Substitutions in a nanobody against NifZ

The target is nitrogen fixation protein NifZ from Oceanospirillaceae.

Target sequence: MHELLDDPMAGEPEGPLLRCYPALQKGDVVFAATTLVNDGSIPGVEQNQILAEPGTMGMLVNAGHLEEDPAQELLLVGFHLPDGQLVMVTCLPDEISPDAPETALAGS

Starting nanobody, numbered sequentially rather than by an antibody scheme: QLQLVESGGGLVQAGGSMRLSCAASGTIRKLEVGWHRQAPGKQRELVAKIFLSGATFDDSVKGRFTISRDNTKNTVYLQMNSLKVEDTAVYYCAAHAHLFYPPTYWGQGTQVTVSS

This is the structural model for those sequences.
């Protein structure tokens, strides 16, 4: 767990974890809103390997914001790759949705 | 493997300006990208870095250098103004994941020489 994103000593214990998605809590199911690829930052995974596609289910592990720009929030999301490997991906708010994609809602 | 290629270095008079570019072979939107420099006989030092909307600078360059990026070109820029002879160095671009995975990718460097 990344201490800077969720350190109680950093001092936001009373508000929502994320302002962009105020109902989300750690452990909640979230969905990729775009294709996520390894930009080279995840060791042991090929660069440009797909980590998630729109609609892929993940779990919110942690969240926070930049100290220099508190409006810029970040999500740490766990995804299982097809081989079963769990990867922790830093996501931007527009890369994640708290809701199942519209196609999944219509079909599932 | 992410590749970084610096460009824009060269010779410039003190007081002048120069813009360095760091072109990446892949997306940099979620990477922390920074410029480091190494003068002869000195250790490599951080000059400036950018992550999303946030930027930080070494005290020696604050007010003179700015950093920006263009995610559509996967390029980070270092604008250097009011250059001093002590800014002479090889400038390296470096990139890494901000949170959990700290592999660092380095460019080959570009020489900046500031003449008095």
């Amino acid at each position: 767990m990344h201490e800077l994103l969720d350190d109680p000593m950093a001092g936001e214990p009373e508000g929502p974890l994320l302002r962009c998605y105020p109902a989300l809590q750690k452990g909640d199911v979230v969905f990729a809103a775009t294709t996520l690829v390894n930009d080279g930052s995840i060791p042991g995974v090929e660069q440009n390997q797909i980590l998630a596609e729109p609609g892929t289910m993940g779990m919110l592990v942690n969240a926070g914001h930049l100290e220099e720009d508190p409006a810029q929030e970040l999500l740490l999301v766990g995804f299982h790759l097809p081989d079963g490997q769990l990867v922790m991906v830093t996501c931007l708010p527009d890369e994640i949705s708290p809701d199942a994609p519209e196609t999944a809602l219509a079909g599932s | 493997q992410l590749q970084l290629v610096e460009s824009g270095g060269g010779l410039v008079q003190a007081g002048g300006s120069m813009r360095l570019s760091c072109a990446a072979s892949g997306t940099i939107r979620k990477l922390e990208v920074g410029w480091h420099r190494q003068a002869p006989g000195k250790q490599r030092e951080l000059v400036a870095k950018i992550f999303l909307s946030g930027a930080t600078f070494d005290d020696s360059v604050k007010g003179r250098f700015t950093i920006s990026r263009d995610n559509t070109k996967n390029t980070v820029y270092l604008q250097m103004n009011s250059l001093k002879v002590e800014d002479t160095a090889v400038y390296y671009c470096a990139a890494h994941a901000h949170l959990f995975y700290p592999p660092t990718y380095w460019g080959q460097g570009t020489q900046v020489t500031v003449s008095s």

All structures and effects on binding are computed, not measured.

1. Predicted affinity after K30L/F100I stands below that of the starting design, which remains the parent, the best design so far. In CDR1, K30 forms a salt bridge with target E95, hydrogen-bonds to the target's T90 backbone and rests against its L92. In CDR3, F100 touches target L76. The candidate cannot be placed reliably. Leucine can make neither polar contact, but either substitution could be responsible.

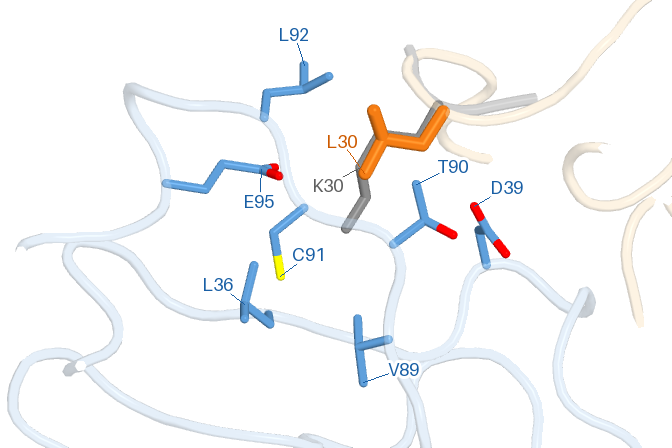
K30L overlaid on the parent's pose near target T90, L92 and E95, with the old side chain gray, the new orange and target residues blue. Each close-up shows one of several predicted models, with close polar atoms joined by dashes; the text follows the consensus of the predictions, so the two can differ.

2. Computed affinity following R29K/K30P turns out lower. Both CDR1 residues pair with target E95 in the parent, and R29 also pairs with target D94. Lysine preserves the charge at 29, whereas proline removes it at 30 and constrains the backbone. That is a plausible cost, though no dependable pose confirms it.

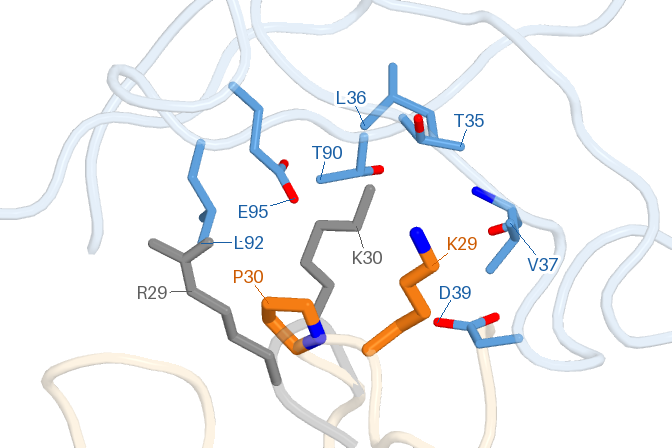
R29K/K30P overlaid on the parent's pose near target T90, L92 and E95.

3. With K30R/L99T, the modeled complex is destabilized. Arginine stays positive but may not fit where K30 meets target T90 and E95. In CDR3, threonine offers less hydrophobic surface than L99 presents to target L5 and T90. The geometry is uncertain, and the two effects cannot be separated.

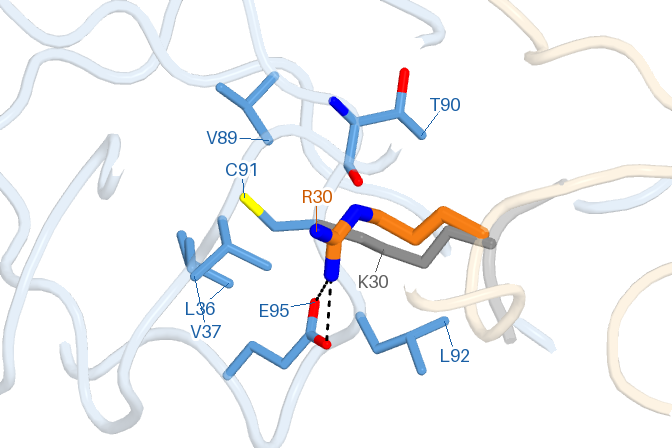
K30R beside target T90, C91, L92 and E95.

4. Predicted affinity after H96R stands above the parent's, so the substitution is kept. Neither side chain at this CDR3 position contacts the target consistently. Elsewhere, binder L2 gains a backbone hydrogen bond with target G40 and binder L99 reaches target L74, while some contacts disappear, including the bond from binder Y105 to target G40. No direct contact explains the gain.

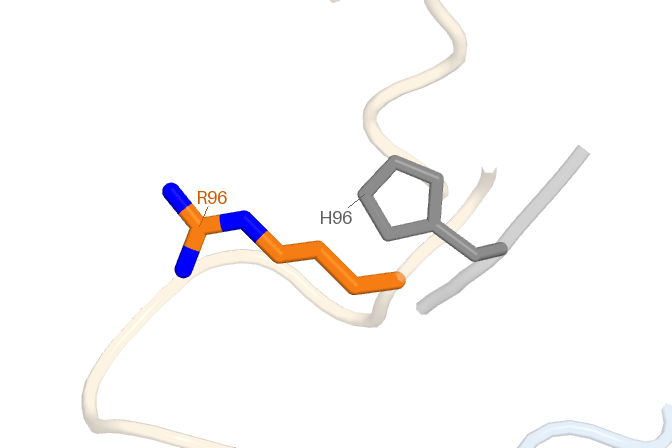
H96R, with no target residue close enough to draw.

5. Computed affinity following F51V/L52Y turns out lower. In the parent, these CDR2 residues cover a largely hydrophobic patch, F51 against target L66 and L74, and L52 against target L66, Q72 and L92. Valine may be too short or tyrosine too bulky, but the candidate yields no trustworthy pose.

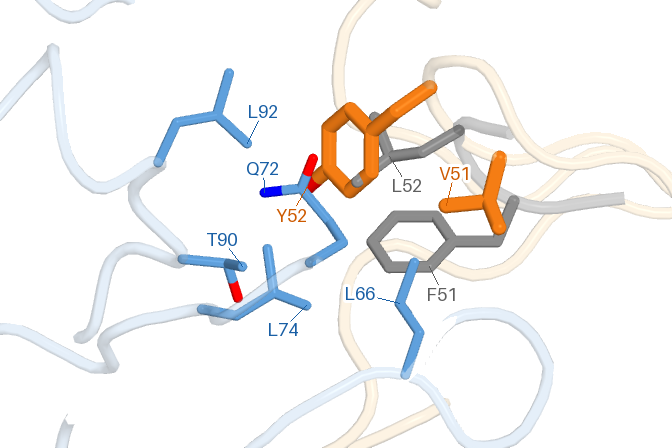
F51V/L52Y beside target L66, Q72, L74 and L92.

6. When F51Y/Y105S is modeled, the complex is destabilized. One substitution brings a hydroxyl to the ring facing target L66 and L74. The other removes CDR3's Y105, which lies against target S41 and hydrogen-bonds to its backbone. Burying a polar group or losing tyrosine's reach could each hurt, although the new contacts are unresolved.

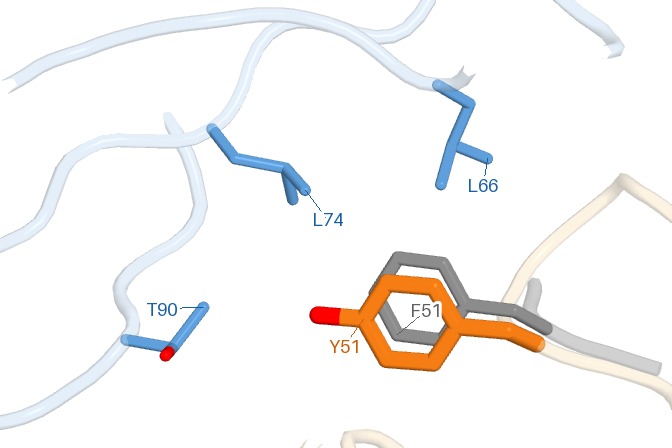
F51Y beside target L66, L74 and T90.

7. Predicted affinity after K30P alone falls below the parent's. This isolates one substitution from candidate 2, again without a reliable pose. Every candidate replacing K30 has fared worse, consistent with a need for its bonds to target E95 and T90, though proline might also distort the loop.

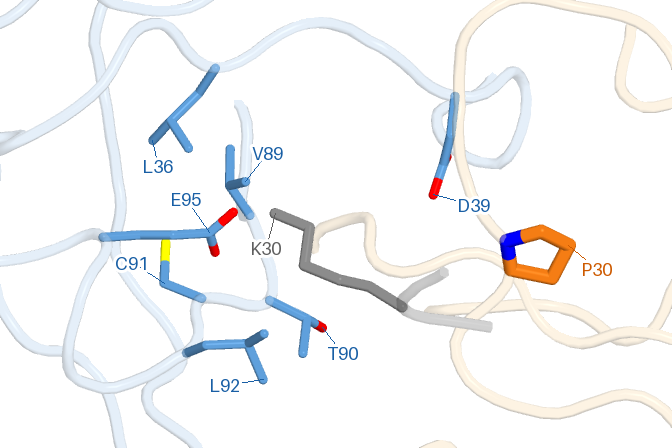
K30P overlaid on the parent's pose near target T90, L92 and E95.

8. Computed affinity following A97R/H98L turns out higher, and both CDR3 substitutions enter the parent. Where alanine only grazes the target, R97 extends along target S41 and I42 and hydrogen-bonds to the target's M88 backbone. L98 retains the backbone bond to target T90 and adds hydrophobic contact with target L74. Together, these gains appear to outweigh some lost CDR2 contacts.

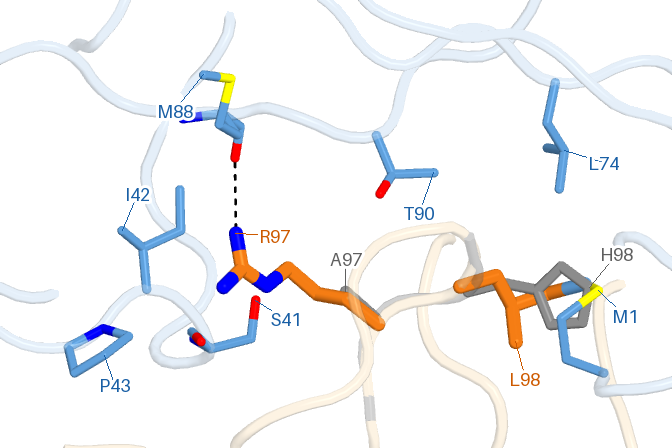
A97R/H98L among target S41, I42, L74, M88 and T90.

9. With R96H/R97P, the modeled complex is greatly destabilized. The parent's R96 only brushes target M1 and H2, while R97 engages target S41, I42 and M88. Proline lacks arginine's reach and hydrogen-bond donors, but the reversion at 96 also undoes an earlier gain. No credible pose helps divide the blame.

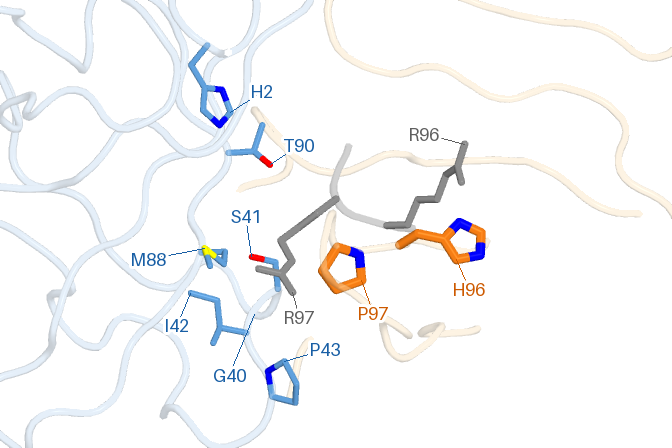
R96H/R97P near target H2, S41, I42 and M88.

10. Predicted affinity after F51M/R96S stands far below the parent's. Flexible methionine replaces the ring against target L66 and L74, and serine removes the charge at 96. The candidate's placement is uncertain, and the sparse contacts of R96 do not reveal what its removal costs.

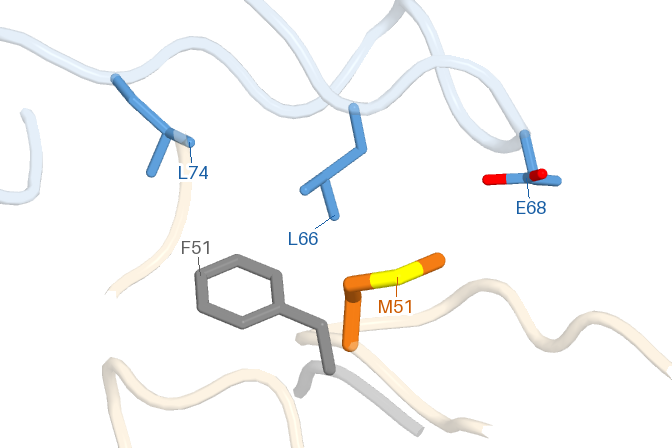
F51M beside target L66, E68 and L74.

11. Computed affinity following R97H turns out much lower. This single substitution shows that R97 matters individually in this parent. The new pose is unresolved, but histidine, shorter and mostly neutral, probably cannot span target S41 and I42 while reaching the target's M88 backbone.

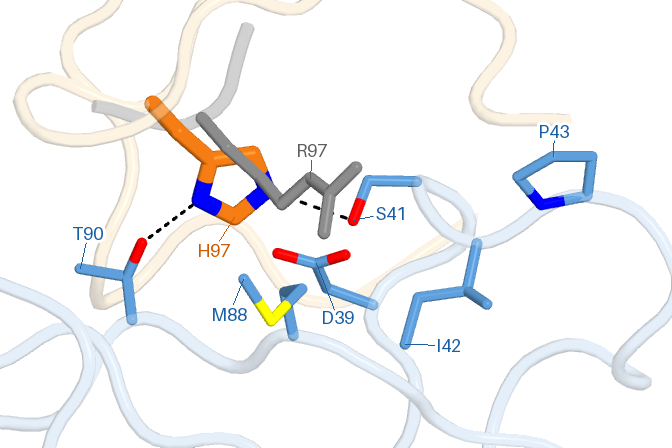
R97H near target D39, S41, I42 and M88.

12. When F100G is modeled, the complex is stabilized, and this candidate becomes the parent. F100 lies against target L76 and M88, whereas glycine scarcely reaches the former. The contacts do not explain the improvement. Glycine may relieve crowding or let CDR3 adopt a more comfortable turn.

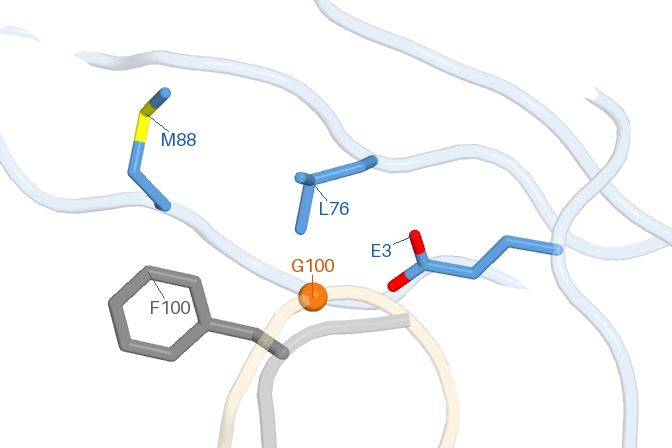
F100G near target E3, L76 and M88.

13. Predicted affinity after Y105H stands below the parent's. Histidine only skims target G40 and S41, losing tyrosine's packing and hydrogen bond at the latter. Binder P103 also loses touch with target P43. As with serine in candidate 6, the replacement seems too short for this loop.

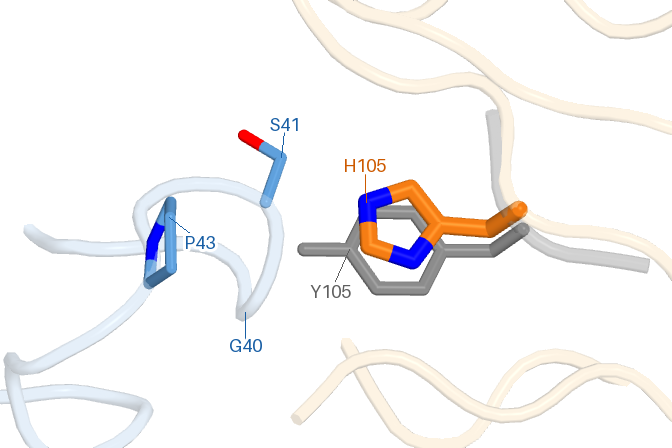
Y105H beside target G40, S41 and P43.

14. Computed affinity following L98T turns out much lower. Threonine keeps the backbone hydrogen bond to target T90 but loses contact with target L74. The backbone bond therefore seems insufficient without a side chain that reaches this hydrophobic surface.

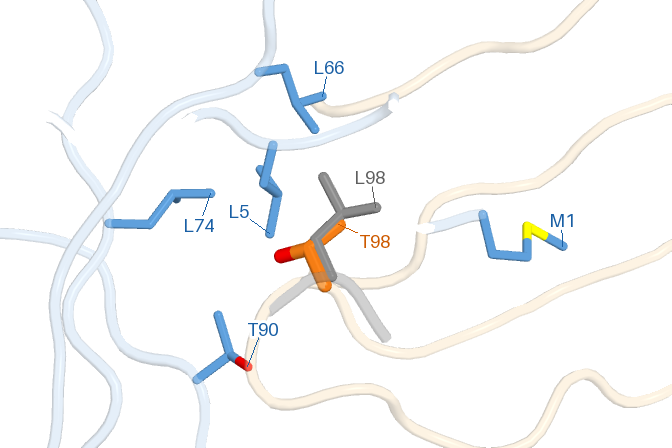
L98T near target L66, L74 and T90.

15. With F51L/G100A, the modeled complex is destabilized. L51 still meets target L66 but trades target L74 for the acidic target residues E68 and D69, poorer partners for leucine. A100 makes only glancing contact. Binder L52 and S53 gain hydrogen bonds to target D69, while binder L31 leaves target D39. Extra hydrogen bonds do not guarantee a better candidate.

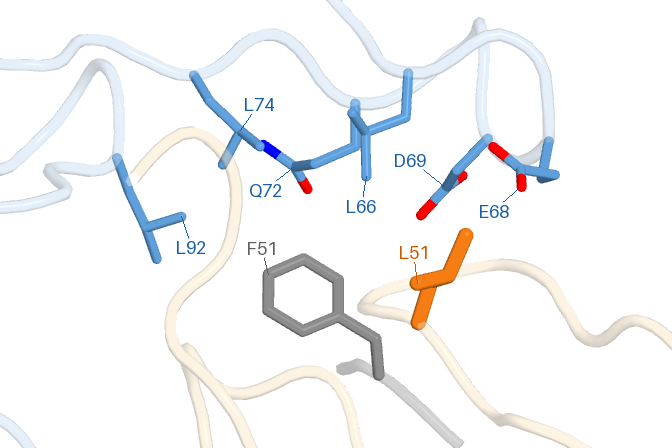
F51L among target L66, E68, D69 and L74.

16. Predicted affinity after E32L/P103I rises above the parent's, and both substitutions are carried forward. In CDR1, E32 has no stable partner, whereas L32 meets target L5 and P8. In CDR3, I103 touches target P43 as proline does. The pose shifts: binder H36 and R96 reach target L5, R96 forms a salt bridge with target D7, and binder R97 gives up its bond to target M88. Better engagement of the target's N-terminal segment may explain the gain, though neither substitution is tested alone.

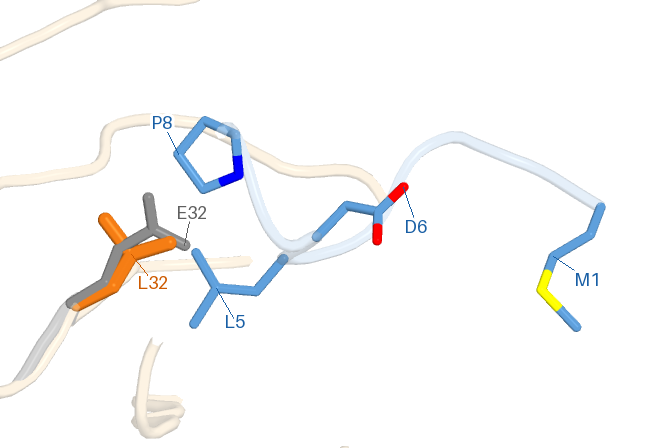
E32L near target M1, L5, D6 and P8.

17. Computed affinity following F51E/L98I turns out much lower. Glutamate puts a charge where F51 meets target L66 and L74. Isoleucine branches closer to the backbone than L98, which now nestles among target D7, P8, M9 and L74. Either could disrupt packing, but no convincing pose emerges.

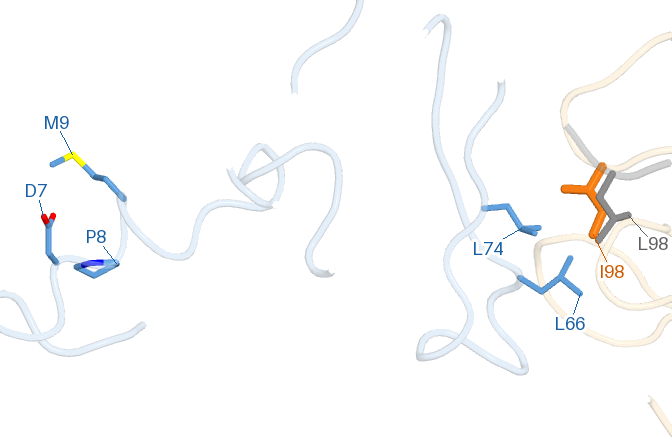
L98I among target D7, P8, M9 and L74.

18. When R96H is modeled, the complex is greatly destabilized, so the parent stays. Histidine loses both the salt bridge to target D7 and the contact with target L5. The pose shifts, separating binder L32 and H36 from target L5 and breaking a salt bridge between binder R97 and target D39. R96 appears to anchor the target's N-terminal segment here, although its first benefit precedes those contacts.

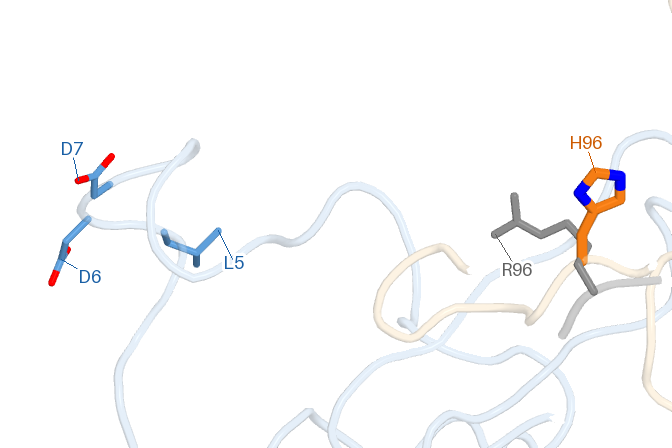
R96H near target L5, D6 and D7.

The best design is candidate 16, which carries E32L/H96R/A97R/H98L/F100G/P103I. It is predicted to bind far better than the starting nanobody, and its interface is modeled with confidence.

Final sequence: QLQLVESGGGLVQAGGSMRLSCAASGTIRKLLVGWHRQAPGKQRELVAKIFLSGATFDDSVKGRFTISRDNTKNTVYLQMNSLKVEDTAVYYCAARRLLGYPITYWGQGTQVTVSS

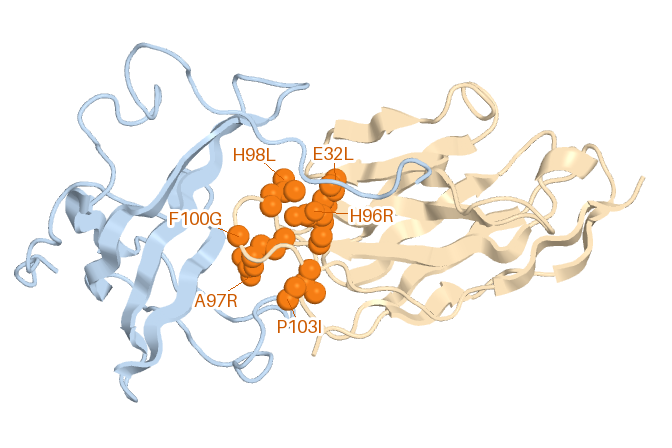
The final complex, with the target pale blue, the binder pale orange and side chains that differ from the start as orange spheres.

Against NifZ, the predictions favor a hydrophobic center flanked by positive side chains. Binder F51, L98 and L99 converge on target L74 and its neighbors, while binder L32 covers target L5 and P8. Around them, binder K30, R96 and R97 pair with target E95, D7 and D39, respectively. Binder Y105 supplies the reach to bond with target S41, and binder I103 rests on target P43. At binder position 100, glycine is favored over phenylalanine despite making less contact.

Single substitutions give the clearest support for binder K30, R96, R97, L98, G100 and Y105, while the evidence for L32, F51, L99 and I103 comes from paired changes. The predictions argue against proline at 30, shorter replacements for the arginines at 96 and 97 or the tyrosine at 105, and a small polar residue at 98. They also favor keeping F51, since every candidate that replaces it fares worse.